# Mutating a minibinder against a streptococcal HIT protein

An isoleucine flanked by two aspartates marked this site on the HIT domain-containing protein from Streptococcus, placing a greasy side chain directly between negative charges. All structures and binding effects described here came from a prediction model, not from experiments.

Target: MTCIFCSLLDSDQIASSDYFFAVWDIDPIQEGHLLVISKRHCMSISELSNMEKLDLINFQSELIEKMELHSEILGITIASNNGKVMDDGTHFHSHLIPRYANDGFWEAINVDLKSFPRDKFESIIKSDLNG

Starting minibinder: MTIPELEQRLANFQAALAENLEAQKDDGMAPLGSKVTVLVEGTGERFNRREALYMIMFLKREIEAKRNQ

Computed backbone of the complex, before any changes:
């Protein structure tokens, strides 16, 4: 399967950093919805190097500050899929979604509830911290 | 591919995507970013919604480029 983000043109990019570039989302959930996409093909934030992680945070911070110059924006929600939930045919990308008053963002989310073994998970986390 | 072949492929993606979006509205499904399969007539190809949108963009670019040759 060919990665669609690897096929994007330089002319699609509205900004870039050392390790990432930004494009308008082709299927936006709100006007101004950006994607921040890794230049390297990887499938999770956990695969980023320390330099890539630092660059990601700095690049997103700059974009947020610039987006907030638009007075109607109340802030930016950042989300990324990591691992097997990432869309087929893509690689690591972060969604930067501008938020507006009464925009219905969280109200539109509808998920099927699943169970999660909280006590077992907490035991794993506490063991690693104590080991 | 010839321009008419590219145009037919483009129309197939557009029709499949339109049908998929209408079905989503009827089911009350979550908005953009959800995974859906778009079957493309004639080949049995399957694409999620985002892939189909990018294929439409790439096909339109290729048609324009060939017309400017």
């Amino acid at each position: 399967m060919t990665c669609i983000f690897c096929s994007l043109l330089d002319s699609d990019q509205i900004a870039s950093s050392d390790y990432f570039f930004a494009v308008w989302d082709i299927d936006p959930i709100q006007e101004g919805h950006l994607l921040v996409i890794s230049k390297r093909h990887c499938m999770s934030i956990s695969e980023l190097s320390n330099m890539e992680k630092l660059d990601l945070i700095n690049f997103q911070s700059e974009l947020i500050e610039k987006m907030e110059l638009h007075s109607e924006i109340l802030g930016i929600t950042i989300a990324s899929n990591n691992g097997k939930v990432m869309d087929d045919g893509t690689h690591f990308h972060s969604h930067l979604i501008p938020r507006y008053a009464n925009d219905g963002f969280w109200e539109a989310i509808n998920v099927d509830l699943k169970s999660f073994p909280r006590d077992k998970f907490e035991s794993i986390i506490k063991s690693d911290l104590n080991g | 591919m010839t321009i008419p072949e590219l145009e037919q492929r483009l129309a197939n993606f557009q029709a499949a995507l339109a049908e998929n979006l209408e079905a989503q509205k009827d089911d009350g499904m979550a908005p953009l970013g959800s995974k859906v399969t778009v079957l493309v007539e004639g080949t049995g190809e399957r694409f999620n919604r985002r892939e189909a949108l990018y294929m439409i963009m790439f096909l339109k670019r290729e048609i324009e480029a060939k017309r400017n040759q």

That isoleucine, the target's Ile26, lay against Leu53, Tyr54 and Met57 of the binder's second helix, while binder arginines paired with the neighbouring Asp25 and Asp27. Each mutant was built from, and compared with, the reference: the best design so far, initially the starting sequence.

## The second helix and the loop before it

R50K left predicted binding about the same, so the reference stayed. The binder's Arg50 had formed salt bridges with the target's Asp25 and Asp87, and lysine kept only the Asp25 bridge. The binder's Leu32 also lost contact with the target's Ile29. Neither loss seemed costly.

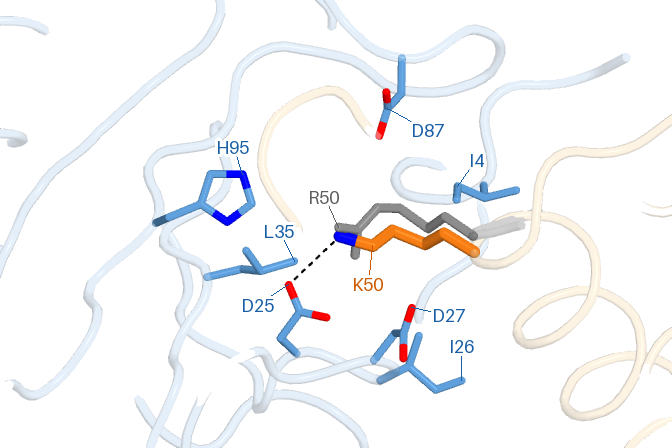
R50K near the target's Asp25, Asp27 and Asp87, with the old side chain gray, the new one orange and target residues blue. Each close-up shows one of several predicted models, with close polar atoms joined by dashes; the text goes by what most predictions agree on, which may be fewer bonds.

Y54A made predicted binding far weaker. The binder's Tyr54 had covered the target's Ile4, Phe5, Leu8 and Ile26, and with alanine the model could not place the binder reliably. A methyl group presumably left too much of this hydrophobic patch uncovered.

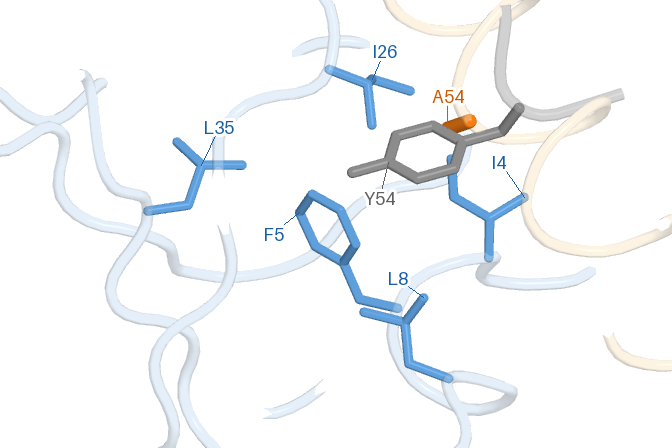
Y54A with the target's Ile4, Phe5, Leu8 and Ile26.

N48S/R49E scored far below the reference. The binder's Asn48 had only grazed the target's Asp87 and Asp88, whereas Arg49 had lain against the target's Asp27 and formed a salt bridge with it. The mutant had no dependable binding geometry. Repulsion between glutamate and aspartate was a plausible cause, but neither mutation was tested alone.

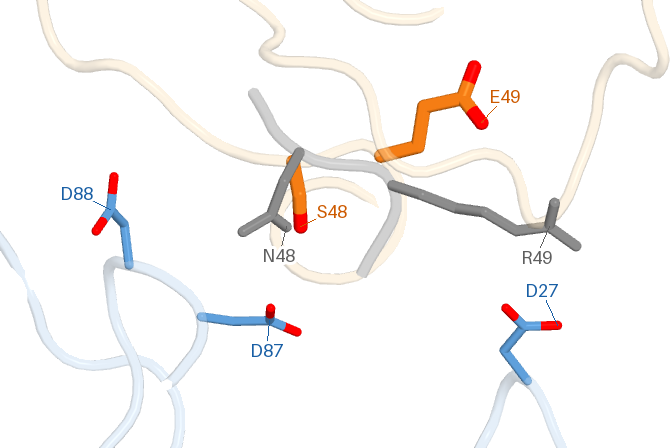
N48S/R49E with the target's Asp27, Asp87 and Asp88.

L32E/Y54L was much less likely to bind, by the model, and its placement was uncertain. It put a charge where the binder's Leu32 had met the target's Ile29, and replaced Tyr54's broad ring with a smaller side chain. Either could have spoiled hydrophobic packing.

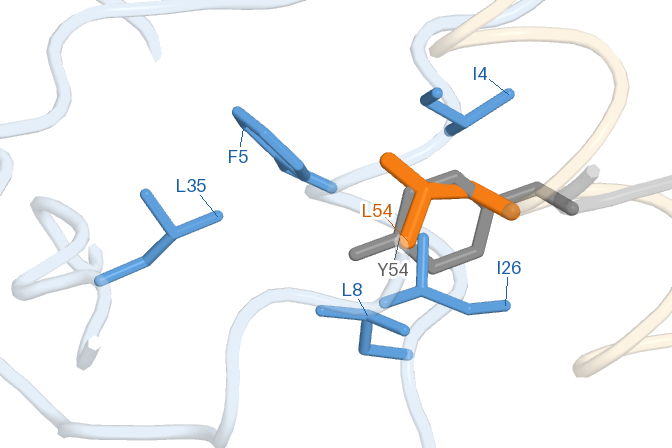
Y54L, from L32E/Y54L, with the target's Ile4, Phe5, Leu8 and Ile26.

## Around the target's aspartates

K35E was predicted to impair binding severely. The binder's Lys35 had merely brushed the target's Asp87 and Asp88, yet the mutant found no trustworthy pose. Charges act over a distance, so glutamate was probably repelled even from this peripheral position.

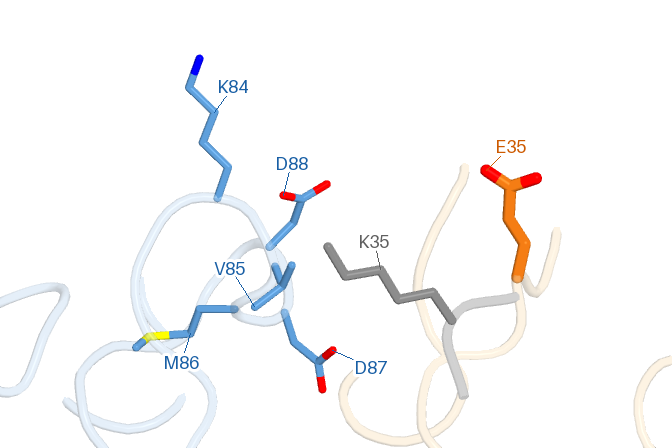
K35E, laid onto the earlier design's pose, beside the target's Lys84 through Asp88.

With R50Y, the modelled interaction was essentially unchanged. Tyrosine gave up Arg50's salt bridges but nestled against the target's Phe5, Asp25, Ile26, Asp27 and Leu35, hydrogen-bonding to Asp25. The binder's Leu32 again left the target's Ile29. Packing apparently compensated for the lost charge, but the reference stayed.

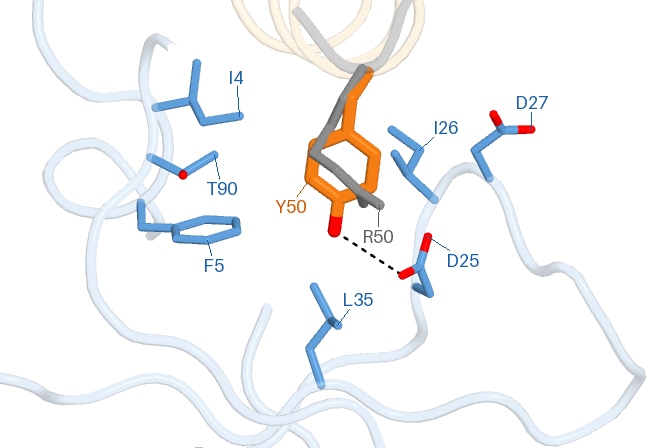
R50Y with the target's Phe5, Asp25, Ile26, Asp27 and Leu35.

E51Q gave stronger predicted binding and became the reference. Glutamate and glutamine both made only glancing contact with the target's Met1, Ile4, Asp88 and Gly89, although the binder's Lys35 now rested against the target's Val85. Glutamine has nearly glutamate's shape without its charge, so reduced repulsion from Asp88 was a likely explanation.

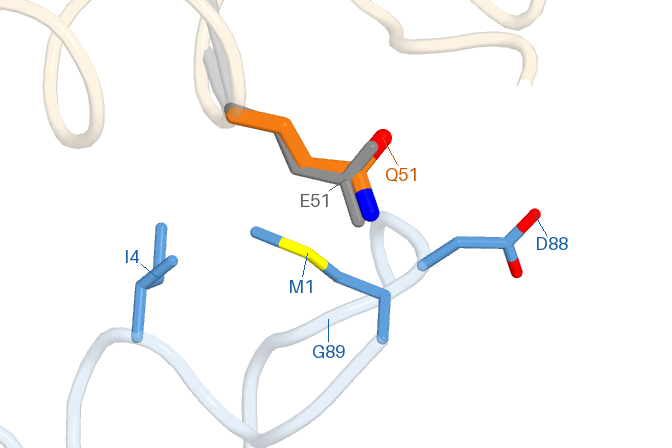
E51Q with the target's Met1, Ile4, Asp88 and Gly89.

## The binder's loop near the target's Ala108

With G28P, the modelled interaction got much stronger, and this mutant, retaining Gln51, became the reference. The binder's Gly28 had made no consistent contact; proline met the target's Ala108, and the adjacent Met29 settled against the target's Ile29, Phe105 and Ile109. The binder's Arg49 lost its packing against the target's Asp27 but kept the salt bridge. Proline restricts the backbone and may have held the loop against this hydrophobic surface.

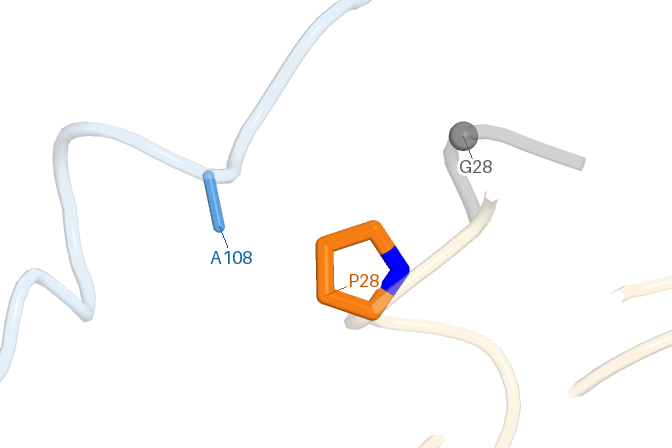
G28P beside the target's Ala108, with the old binder laid onto the new pose.

## The helix face over the target's Ile26

L53F left predicted binding far weaker. The binder's Leu53 had sat against the target's Ile26 and Asp27, and with phenylalanine no reliable complex emerged.

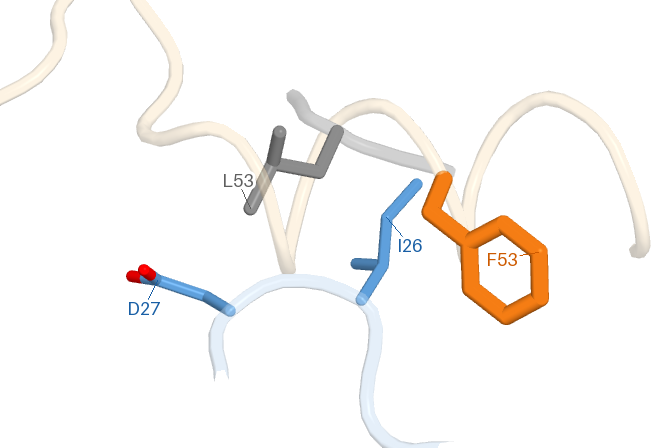
L53F with the target's Ile26 and Asp27.

N20L/L53F scored above the reference, and both mutations were carried forward. The binder's Phe53 touched the target's Ile26 and Asp27 just as leucine had, so the ring could fit. Position 20, in the binder's first helix, had no lasting target contact as either residue, yet N20L alone separated this mutant from the previous one. The contacts did not explain the reversal; Leu20 may have helped the binder's own fold accommodate phenylalanine.

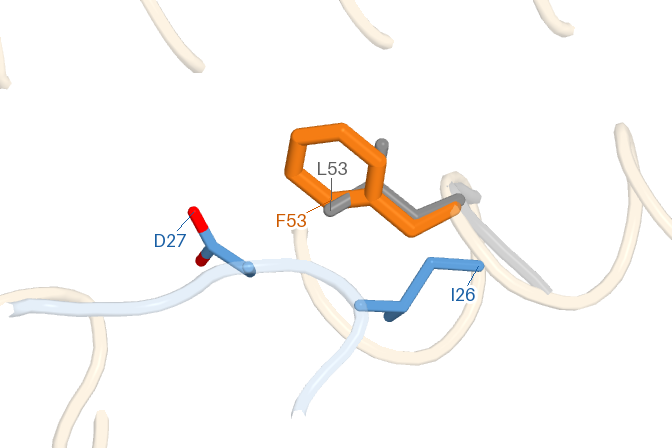
L53F, from N20L/L53F, with the target's Ile26 and Asp27.

M57R made little difference to predicted binding and was not kept. Arginine preserved Met57's contact with the target's Ile26 and added a salt bridge to the target's Asp12, but the binder's Phe58 came away from the target's Ile4, Ser7 and Leu8. The gain and loss may have cancelled.

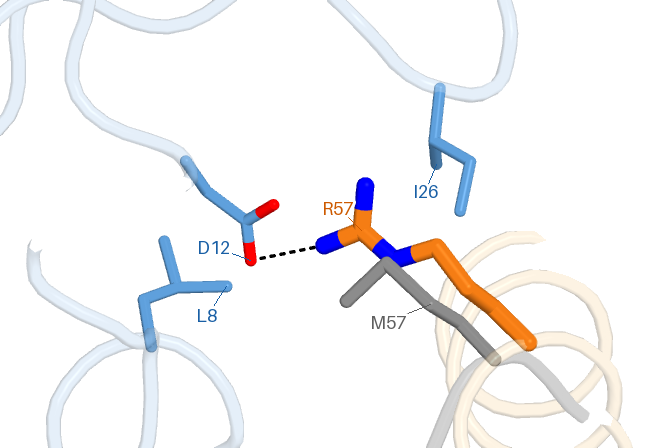
M57R with the target's Leu8, Asp12 and Ile26.

## The pocket by the target's His95 and the interface rim

L32Y was predicted to impair binding greatly. In the current reference, the binder's Leu32 sat among the target's Ile29, His95, Ile97 and Phe105, with a backbone hydrogen bond to Asn81. Tyrosine kept Ile29 and His95 and reached Ala79, but lost the rest. The binder's Met29 also left the target's Ile29, while Arg61 gained contact with the target's Leu9. The ring seemed a poor match for the pocket.

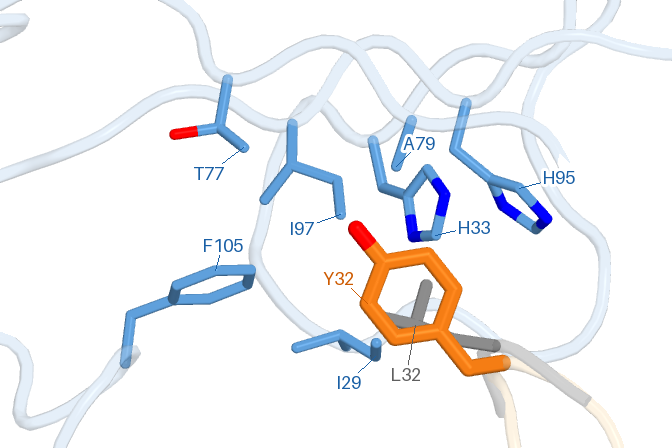
L32Y with the target's Ile29, Ala79, His95, Ile97 and Phe105.

K60R scored level with the reference, which stayed. Neither lysine nor arginine engaged the target consistently, and a new contact between the binder's Arg61 and the target's Leu9 brought no evident benefit.

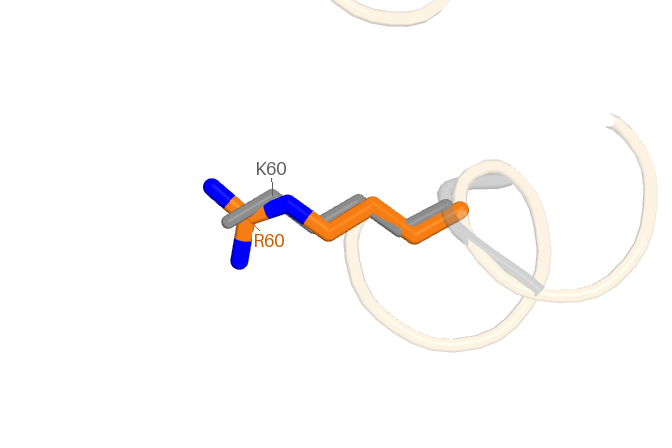
K60R, with no target residue close enough to be drawn.

G33Y/Q51F produced weaker predicted binding. The binder's Gly33 had skimmed the target's Asn81 and Asp87; tyrosine instead leaned on the target's Val85. Phe51 made fuller contact with the target's Met1, Ile4 and Gly89 than glutamine had. However, the binder's Lys35 lost its contact with Val85 and its hydrogen bonds to the target's backbone at Lys84 and Met86. Tyr33 may have displaced it, though the two mutations' effects could not be separated.

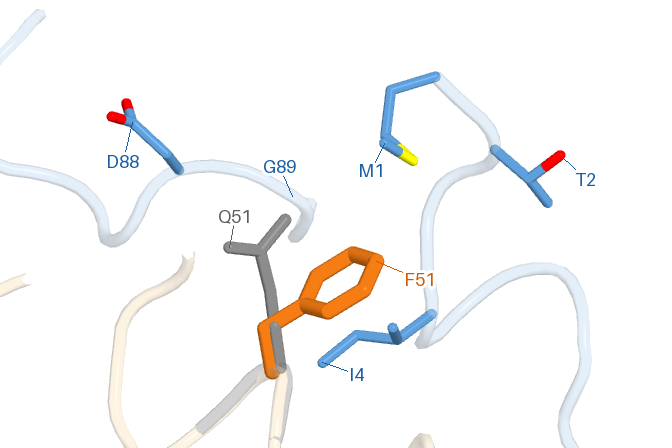
Q51F, from G33Y/Q51F, with the target's Met1, Ile4, Asp88 and Gly89.

By the model, L32F/R49N was far less likely to bind, and it had no credible pose. It introduced a ring into the pocket occupied by the binder's Leu32 and removed the charge that paired Arg49 with the target's Asp27. Either could have been responsible.

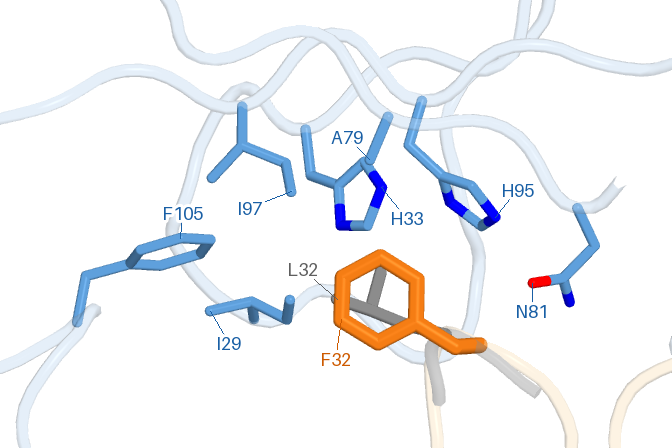
L32F, from L32F/R49N, with the target's Ile29, His95, Ile97 and Phe105.

Under L32H, the modelled interaction became much weaker. Histidine lost leucine's pocket contacts and only brushed the target's Asp87, while the binder's Met29 lost the target's Ile29, Phe105 and Ile109. A polar ring apparently suited this largely hydrophobic pocket poorly and unsettled the surrounding loop.

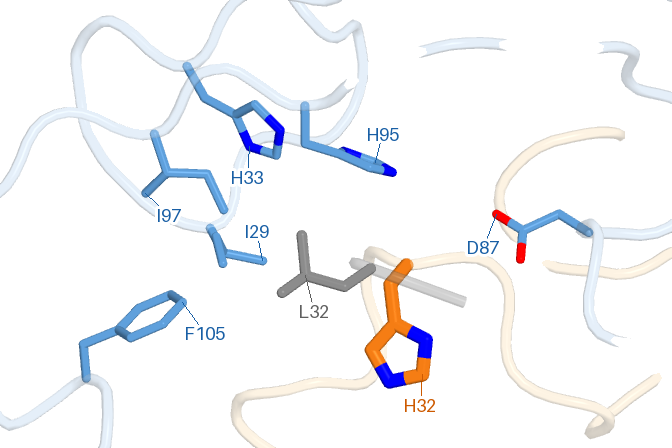
L32H with the target's Ile29, Asp87, His95, Ile97 and Phe105.

F47W had no appreciable effect on predicted binding and was not kept. The binder's Phe47 had made no regular target contact, and tryptophan only just reached the target's Met1, probably too lightly to matter.

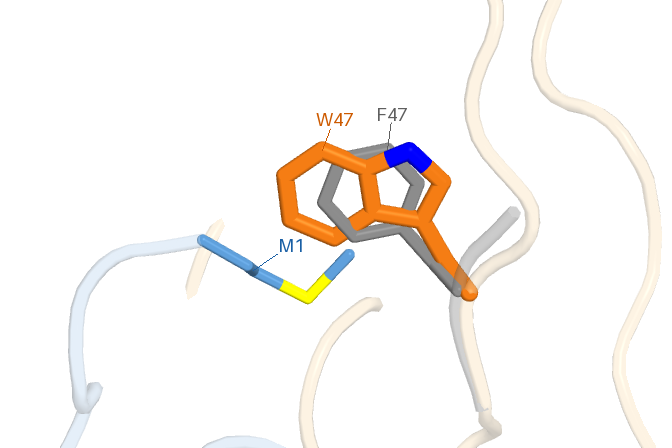
F47W beside the target's Met1.

## The whole interface

The best design carried N20L/G28P/E51Q/L53F. Its predicted binding was far stronger than the starting design's, and its interface was modelled with confidence.

Final minibinder: MTIPELEQRLANFQAALAELLEAQKDDPMAPLGSKVTVLVEGTGERFNRRQAFYMIMFLKREIEAKRNQ

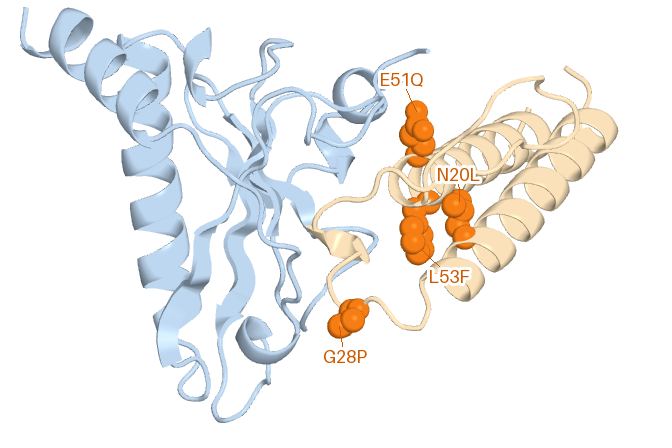
The final complex, with the target pale blue, the binder pale orange and the side chains that differ from the start as orange spheres.

The predictions favored covering two hydrophobic regions. On the binder's second helix, the large aromatic Tyr54 spanned the target's Ile4, Phe5, Leu8 and Ile26, supported by Met57 and Phe58; Phe53 was favored only together with Leu20. In the binder's loop, Pro28 and Met29 covered the target's surface around Phe105, Ala108 and Ile109, while the branched, nonpolar Leu32 occupied the pocket by His95 and Ile97.

Around the target's aspartates, the predictions favored positive or neutral side chains on the binder: Lys35 and uncharged Gln51 near Asp88, and Arg49 at Asp27, although Arg49 was never mutated alone. Binder position 50 tolerated arginine, lysine or tyrosine, and conservative changes at 47 and 60 mattered little. The model disfavored shrinking Tyr54, putting rings at position 32 and placing negative charge near those aspartates, and it did not reward new contacts that came at the expense of established ones.